Biochemist: The target is the DUF2018 domain-containing protein from Helicobacter: MLEDLEVFEGDPVEKWQDVLLHASQKLVRAELERFLELQALSALLLEEAGLEEKLEESLKTCKCDFALQRRVQTKKIDLVMTSMANILGHE

The starting minibinder is: SKAIYVRMIIKYLEAFYMQYKAKGGVSKEEFKLFKKIYKILKKMEKVAEEVPEEEQEEILEELKEEAKEEIEELEEVSKHPPKHLMDLVNLV

A model of the two together, with the target as the first chain:
Amino acid sequence: MLEDLEVFEGDPVEKWQDVLLHASQKLVRAELERFLELQALSALLLEEAGLEEKLEESLKTCKCDFALQRRVQTKKIDLVMTSMANILGHE
Amino acid sequence: SKAIYVRMIIKYLEAFYMQYKAKGGVSKEEFKLFKKIYKILKKMEKVAEEVPEEEQEEILEELKEEAKEEIEELEEVSKHPPKHLMDLVNLV
């Protein structure tokens, strides 16, 4: 069982990709639409708040700030889990 | 197919483990529960792949109940219990 630790490690994006590739493609398409809509609305709100430049600076900072990287990674995992639940919960 | 659906639940469990570890680490007791749930889901996947569909229902219901018991225990000991895992298993 300890040899199975590798199953629980790895890249959450790879886990997300597996769901996107193998789940119902109708549900996957619906989730991609939801995700893109959310991203587009977020971008519009950032533009209205005047935060585009700060986001670009944060993207550069994230490449070398490990504390920020860990926070971003946690949020990415949260997003992956929400997306997987949206797809799998409607089967 | 049910086998593919169960495989995707396994991917969800793997992602949840990553989330859990990132938010505060995994105790030895918690890790044992993750392993138990993983093993049960792998059995469900194998049954769905290999057992004729007409024979699957009773076996899968037993495995679902076994998995739900371990998921309930994980929910009781966890600082951040799995929000959707029980619901996904119920849909098998």
């Amino acid at each position: 069982m300890l040899e199975d630790l590798e199953v629980f490690e790895g890249d959450p994006v790879e886990k997300w990709q597996d769901v996107l590739l193998h789940a119902s493609q109708k549900l996957v398409r619906a989730e991609l639409e939801r995700f893109l809509e959310l991203q587009a609305l977020s971008a519009l709100l950032l533009e209205e708040a005047g935060l585009e430049e700060k986001l670009e600076e944060s993207l550069k900072t994230c490449k070398c700030d490990f504390a920020l990287q860990r926070r971003v990674q946690t949020k990415k995992i949260d997003l992956v889990m929400t997306s997987m639940a949206n797809i799998l919960g409607h089967e | 197919s049910k086998a593919i659906y169960v495989r995707m639940i396994i991917k969800y469990l793997e992602a949840f483990y990553m989330q859990y570890k990132a938010k505060g680490g995994v105790s030895k007791e918690e890790f044992k529960l993750f392993k138990k749930i993983y093993k049960i889901l792998k059995k469900m996947e194998k049954v769905a792949e290999e057992v004729p569909e007409e024979e699957q229902e009773e076996i899968l219901e037993e495995l679902k109940e076994e998995a739900k018991e371990e998921i309930e225990e994980l929910e009781e000991v966890s600082k951040h219990p799995p929000k959707h895992l029980m619901d996904l298993v119920n849909l098998v």

Structural biologist: All the structures and binding effects we discuss are computed predictions rather than measurements.

Biochemist: The first step edits the binder from A to W at position 15 and F to Y at 16. A15 grazes target I77, M81 and M84, and binder F16 rests on that same M81. Does predicted binding improve?

Structural biologist: No, it declines sharply, so the start remains our baseline. No reliable pose emerges, but tryptophan may be too bulky to fit against this target helix.

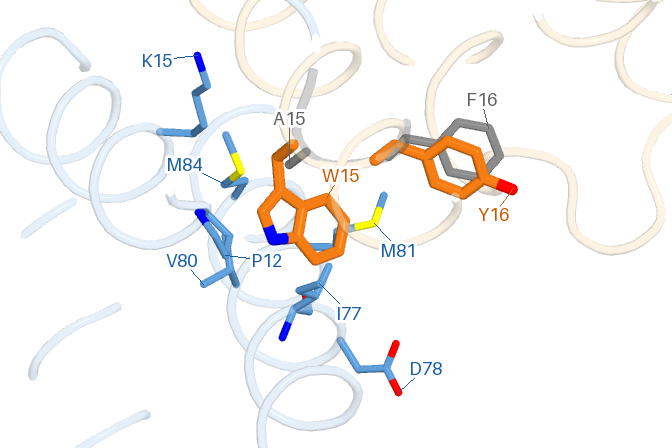
A to W at 15 and F to Y at 16 are overlaid on the earlier pose, with old side chains gray, new ones orange and target residues, including I77, M81 and M84, blue. These views use one predicted model apiece and draw its polar contacts as dashes; the description keeps to bonds found in a majority of the models.

Biochemist: Next come Y to M at position 5 and F to A at 34. Y5 touches target L88 and E91, hydrogen-bonding to the former's backbone, while binder F34 meets target F8. Better or worse?

Structural biologist: Neither; the prediction is about the same, and the baseline stays. The methionine still reaches target L88 and the alanine target F8, which may explain the tolerance.

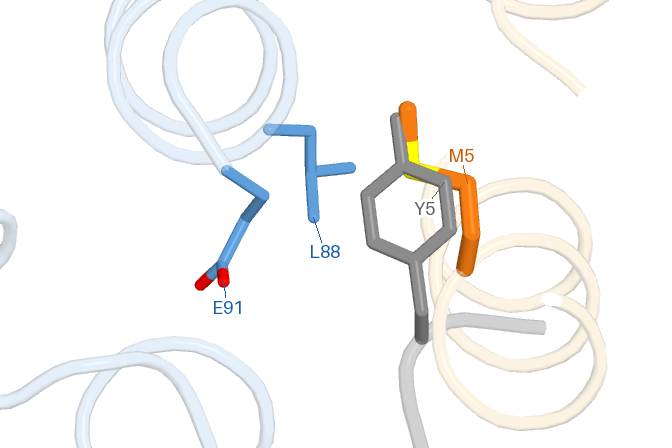
Y to M at 5 is shown with target L88 and E91.

Biochemist: Say we make Y to F at position 5 and E to W at 14, where the glutamate touches target V7 and forms a salt bridge with target K15. Gain, loss or no real change?

Structural biologist: A predicted loss, without a dependable pose. Removing polar groups at both positions could contribute, as could tryptophan's bulk.

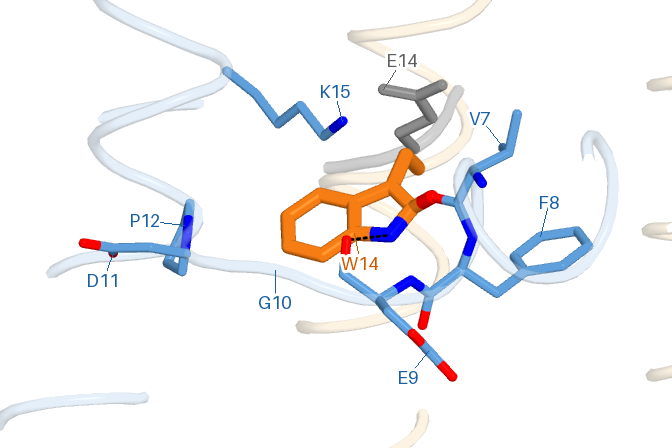
E to W at 14 appears beside target V7 through P12 and K15.

Biochemist: What do Y to R at position 5 and Q to L at 19 do to the complex? Q19 lies against target I77 and M81 and hydrogen-bonds to target D78.

Structural biologist: Nothing notable in the prediction, so neither is kept. The arginine pairs with target E91, and the leucine contacts target T74, I77, D78 and M81. However, target D78 loses that hydrogen bond and its salt bridge to binder K23, so the effects may cancel.

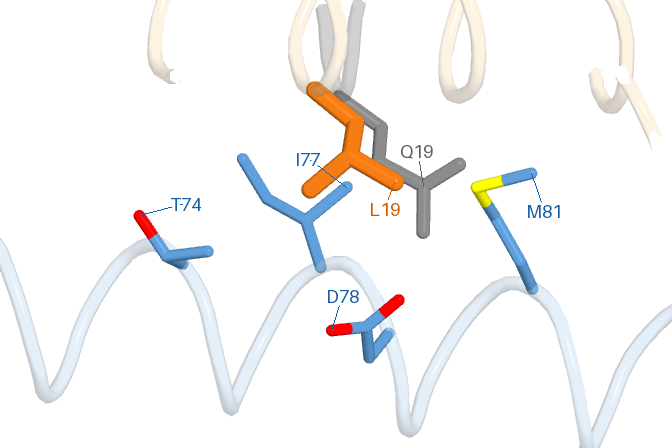
Q to L at 19 is shown with target T74, I77, D78 and M81.

Biochemist: Does binding rise after L to P at position 13 and K to I at 21? The leucine touches target F8, and the lysine forms a salt bridge with target E9.

Structural biologist: No, it is predicted to fall steeply, with no trustworthy pose. Proline probably disrupts the binder's first helix, and isoleucine cannot keep the charge pair, but their shares are unknown.

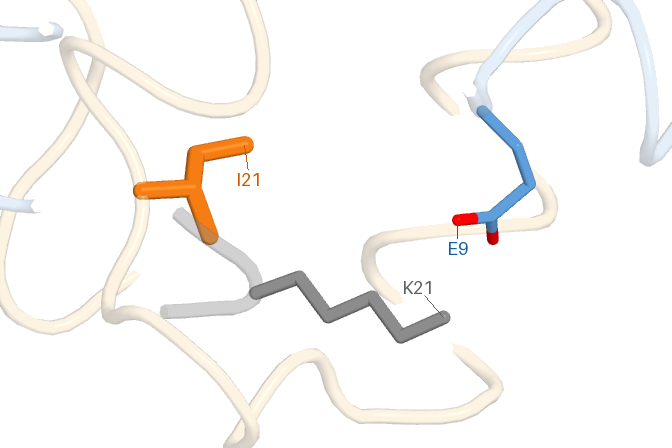
K to I at 21 is overlaid on the earlier pose near target E9.

Biochemist: Now M to L at position 8 and Y to F at 38. The methionine contacts target V19, H22 and L88, and the tyrosine target V7 and F8. Is binding improved over the baseline?

Structural biologist: No, predicted binding is on a par, and the baseline stands. These conservative replacements keep those contacts, with the leucine adding target A23. The hydroxyl at 38 looks dispensable.

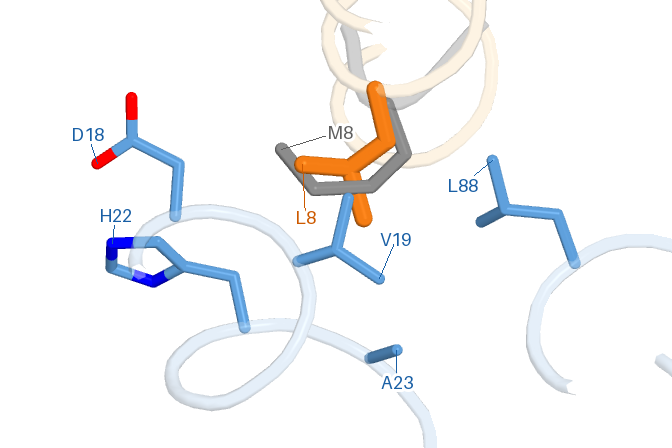
M to L at 8 appears among target V19, H22, A23 and L88.

Biochemist: Would Y to N at position 12 with Q to N at 19 bind better or worse? The tyrosine covers target M81 and M84, and the glutamine bonds to target D78.

Structural biologist: Far worse, as modelled, and the binder's placement is uncertain. Small, polar asparagine probably covers methionines poorly, and at 19 it may fall short of the aspartate.

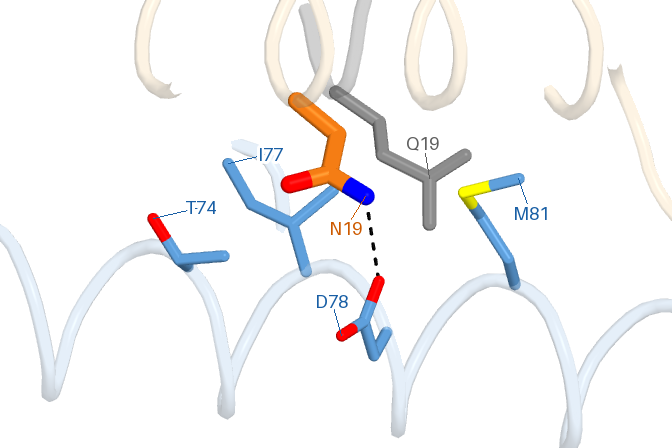
Q to N at 19 is drawn with target T74, I77, D78 and M81.

Biochemist: Suppose we make F to K at position 34, which touches target F8 from the second helix, and L to A at 91, which touches target G89 from the fourth. Gain or loss?

Structural biologist: A computed loss, with no clear pose. Alanine at 34 is tolerated in another pairing, so I suspect the charge beside an aromatic ring, though trimming 91 may also matter.

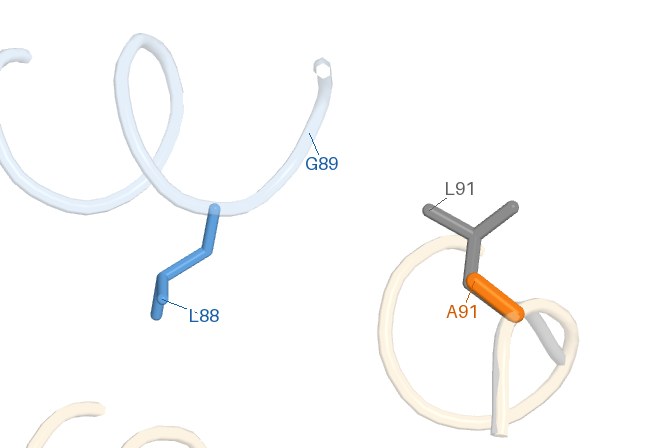
L to A at 91 is shown near target L88 and G89.

Biochemist: How do Y to E at position 12 and L to R at 13 affect the complex? The tyrosine sits on target M81 and M84, the leucine on target F8.

Structural biologist: They greatly weaken it in the prediction. No convincing pose remains, but burying charges against these greasy side chains is probably costly.

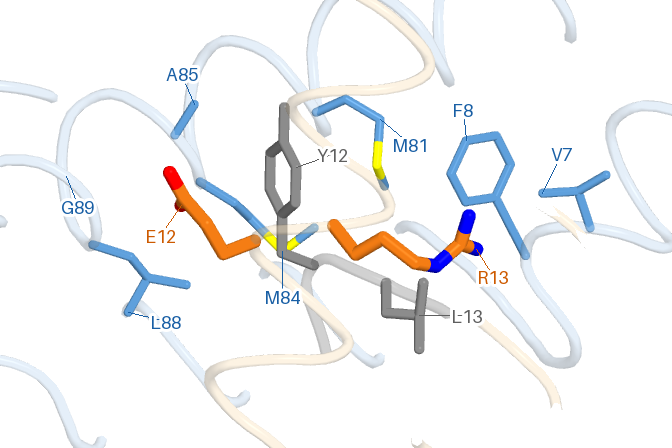
Y to E at 12 and L to R at 13 appear with target F8, M81 and M84.

Biochemist: Take F to W at position 16, against target M81, and F to L at 34, against target F8. Does binding rise?

Structural biologist: No, predicted binding falls. Both replacements are hydrophobic, so shape may be the issue, though there is no reliable pose to explain it.

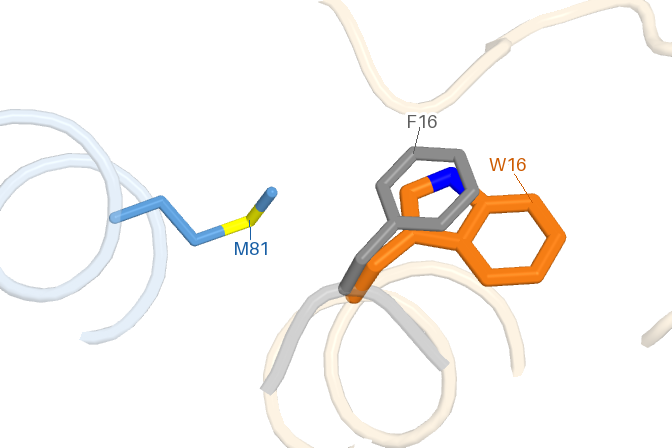
F to W at 16 is shown beside target M81.

Biochemist: The next step is A to V at position 15 and F to L at 16. The alanine only brushes target I77, M81 and M84, and the phenylalanine meets target M81. Does binding improve?

Structural biologist: Yes, predicted binding improves, and this becomes the baseline. The valine nestles among target P12, K15, V80, M81 and M84, while the leucine retains target M81. Valine plausibly fills a hollow that alanine leaves open and tryptophan overfills, although neither edit is tested alone.

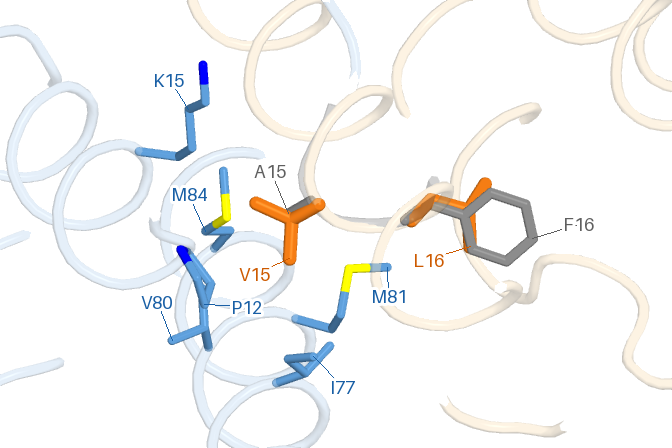
A to V at 15 and F to L at 16 appear with target P12, K15, V80, M81 and M84.

Biochemist: Consider E to Y at position 14 and L to Y at 91. The glutamate now touches target F8 and pairs with target K15; the leucine rests on target G89. Better or worse?

Structural biologist: Worse than the baseline, by prediction. Binder Y14 contacts target V7, F8 and K15 without a salt bridge. Binder Y91 moves onto target E91, which binder Y5 stops touching. The rings may not repay the interactions they replace.

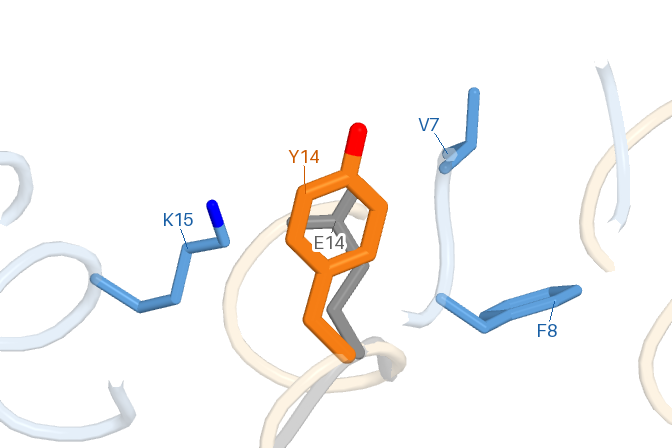
E to Y at 14 is drawn with target V7, F8 and K15.

Biochemist: Say we make I to R at position 4, which touches target H22, and E to Q at 14, the partner of target K15. Gain, loss or no real change?

Structural biologist: A predicted gain, and both edits carry forward. The arginine keeps the histidine contact, and the glutamine hydrogen-bonds to target K15 and the backbone of target V7. Binder K35 also gains a salt bridge with target D4. An amide both donates and accepts hydrogen bonds, which may suit this spot, but the gain belongs to the pair.

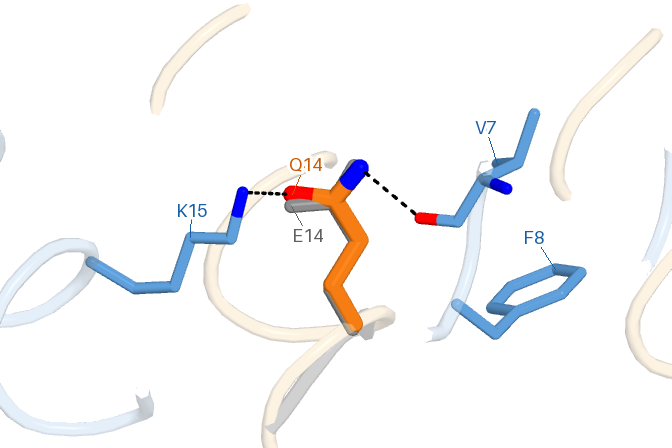
E to Q at 14 is shown with target V7, F8 and K15.

Biochemist: What do Y to W at position 5 and M to Y at 18 do to the complex? The tyrosine at 5 bonds to target L88's backbone, and the methionine lies along target G10, D11, P12 and K15.

Structural biologist: They are predicted to weaken it. Binder Y18 gains a hydrogen bond to target G10's backbone, but the tryptophan trades target L88 for E91, and binder K23 loses target T74 and D78. The larger rings may shift how the binder sits.

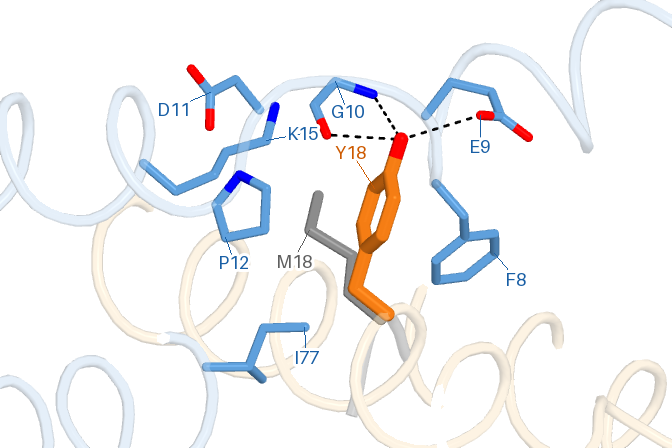
M to Y at 18 appears alongside target F8 through P12 and K15.

Biochemist: Does binding rise after I to L at position 9 and L to N at 91? I9 has no consistent target contact, and L91 touches target G89.

Structural biologist: Yes, it rises in the prediction, giving a new baseline. The leucine just grazes target L88, whose backbone now hydrogen-bonds to binder N91 instead of binder Y5. Binder R4 swaps its packing against target H22 for a bond to that backbone, and gains a salt bridge with target E91. This rearranged polar network may explain the improvement.

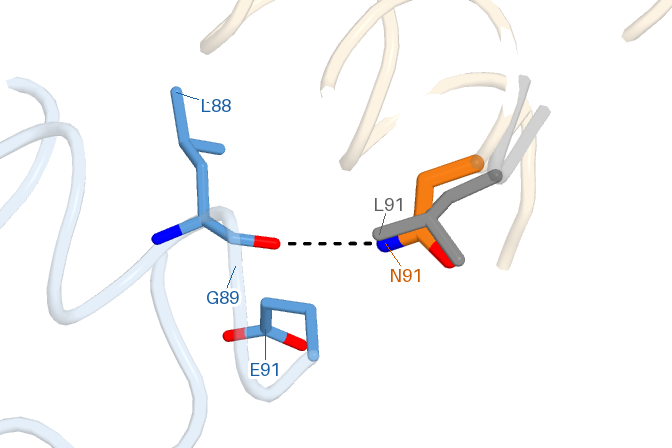
L to N at 91 is shown with target L88, G89 and E91.

Biochemist: Then V to W at position 15 and Y to D at 17. The valine sits among target P12, K15, V80, M81 and M84, and the tyrosine against target F8. Is binding improved?

Structural biologist: No, predicted binding declines sharply, leaving no credible pose. Tryptophan again may crowd the hollow, while aspartate would replace an aromatic contact with a charge.

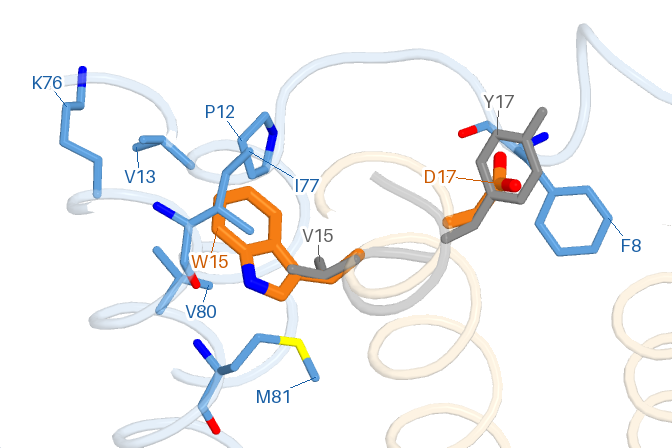
V to W at 15 and Y to D at 17 are overlaid on the earlier pose near target F8, P12, V80 and M81.

Biochemist: Which design ranks best overall?

Structural biologist: The one carrying R4, L9, Q14, V15, L16 and N91. It has a confidently modelled interface and is predicted to bind far better than the start: SKARYVRMLIKYLQVLYMQYKAKGGVSKEEFKLFKKIYKILKKMEKVAEEVPEEEQEEILEELKEEAKEEIEELEEVSKHPPKHLMDLVNNV

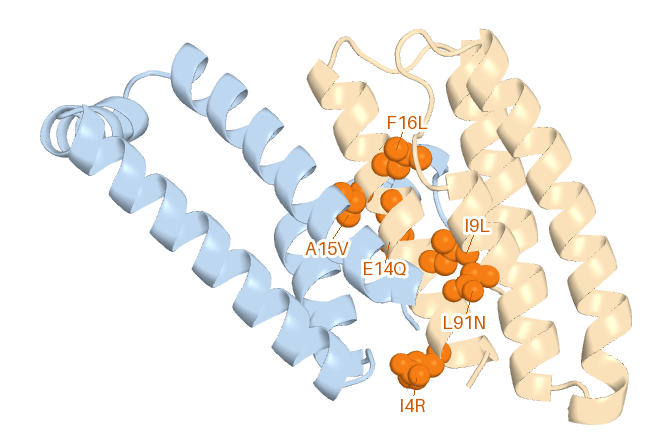
The whole final complex shows the target in pale blue, the binder in pale orange and side chains that differ from the start as orange spheres.

Biochemist: So what does this target want from a binder?

Structural biologist: The predictions favor a closely fitted hydrophobic face on the first helix, with binder Y12, V15 and L16 around target M81, and methionine or leucine at 8 against target V19 and L88. Binder L13, Y17, F31, F34 and Y38 surround target F8.

At the edges they favor polar partners: glutamine at 14 for target V7's backbone and K15, arginine at 4 for target H22's backbone and E91, and asparagine at 91 for target L88's backbone. Binder Q19 and K23 engage target D78, and binder K35 pairs with target D4.

Because the edits come in pairs, individual preferences remain inferences. Still, the predictions argue against tryptophan at 15 or 16, aromatics at 14, proline within the first helix, a small polar residue at 12, and charges at 12, 13, 17 or 34.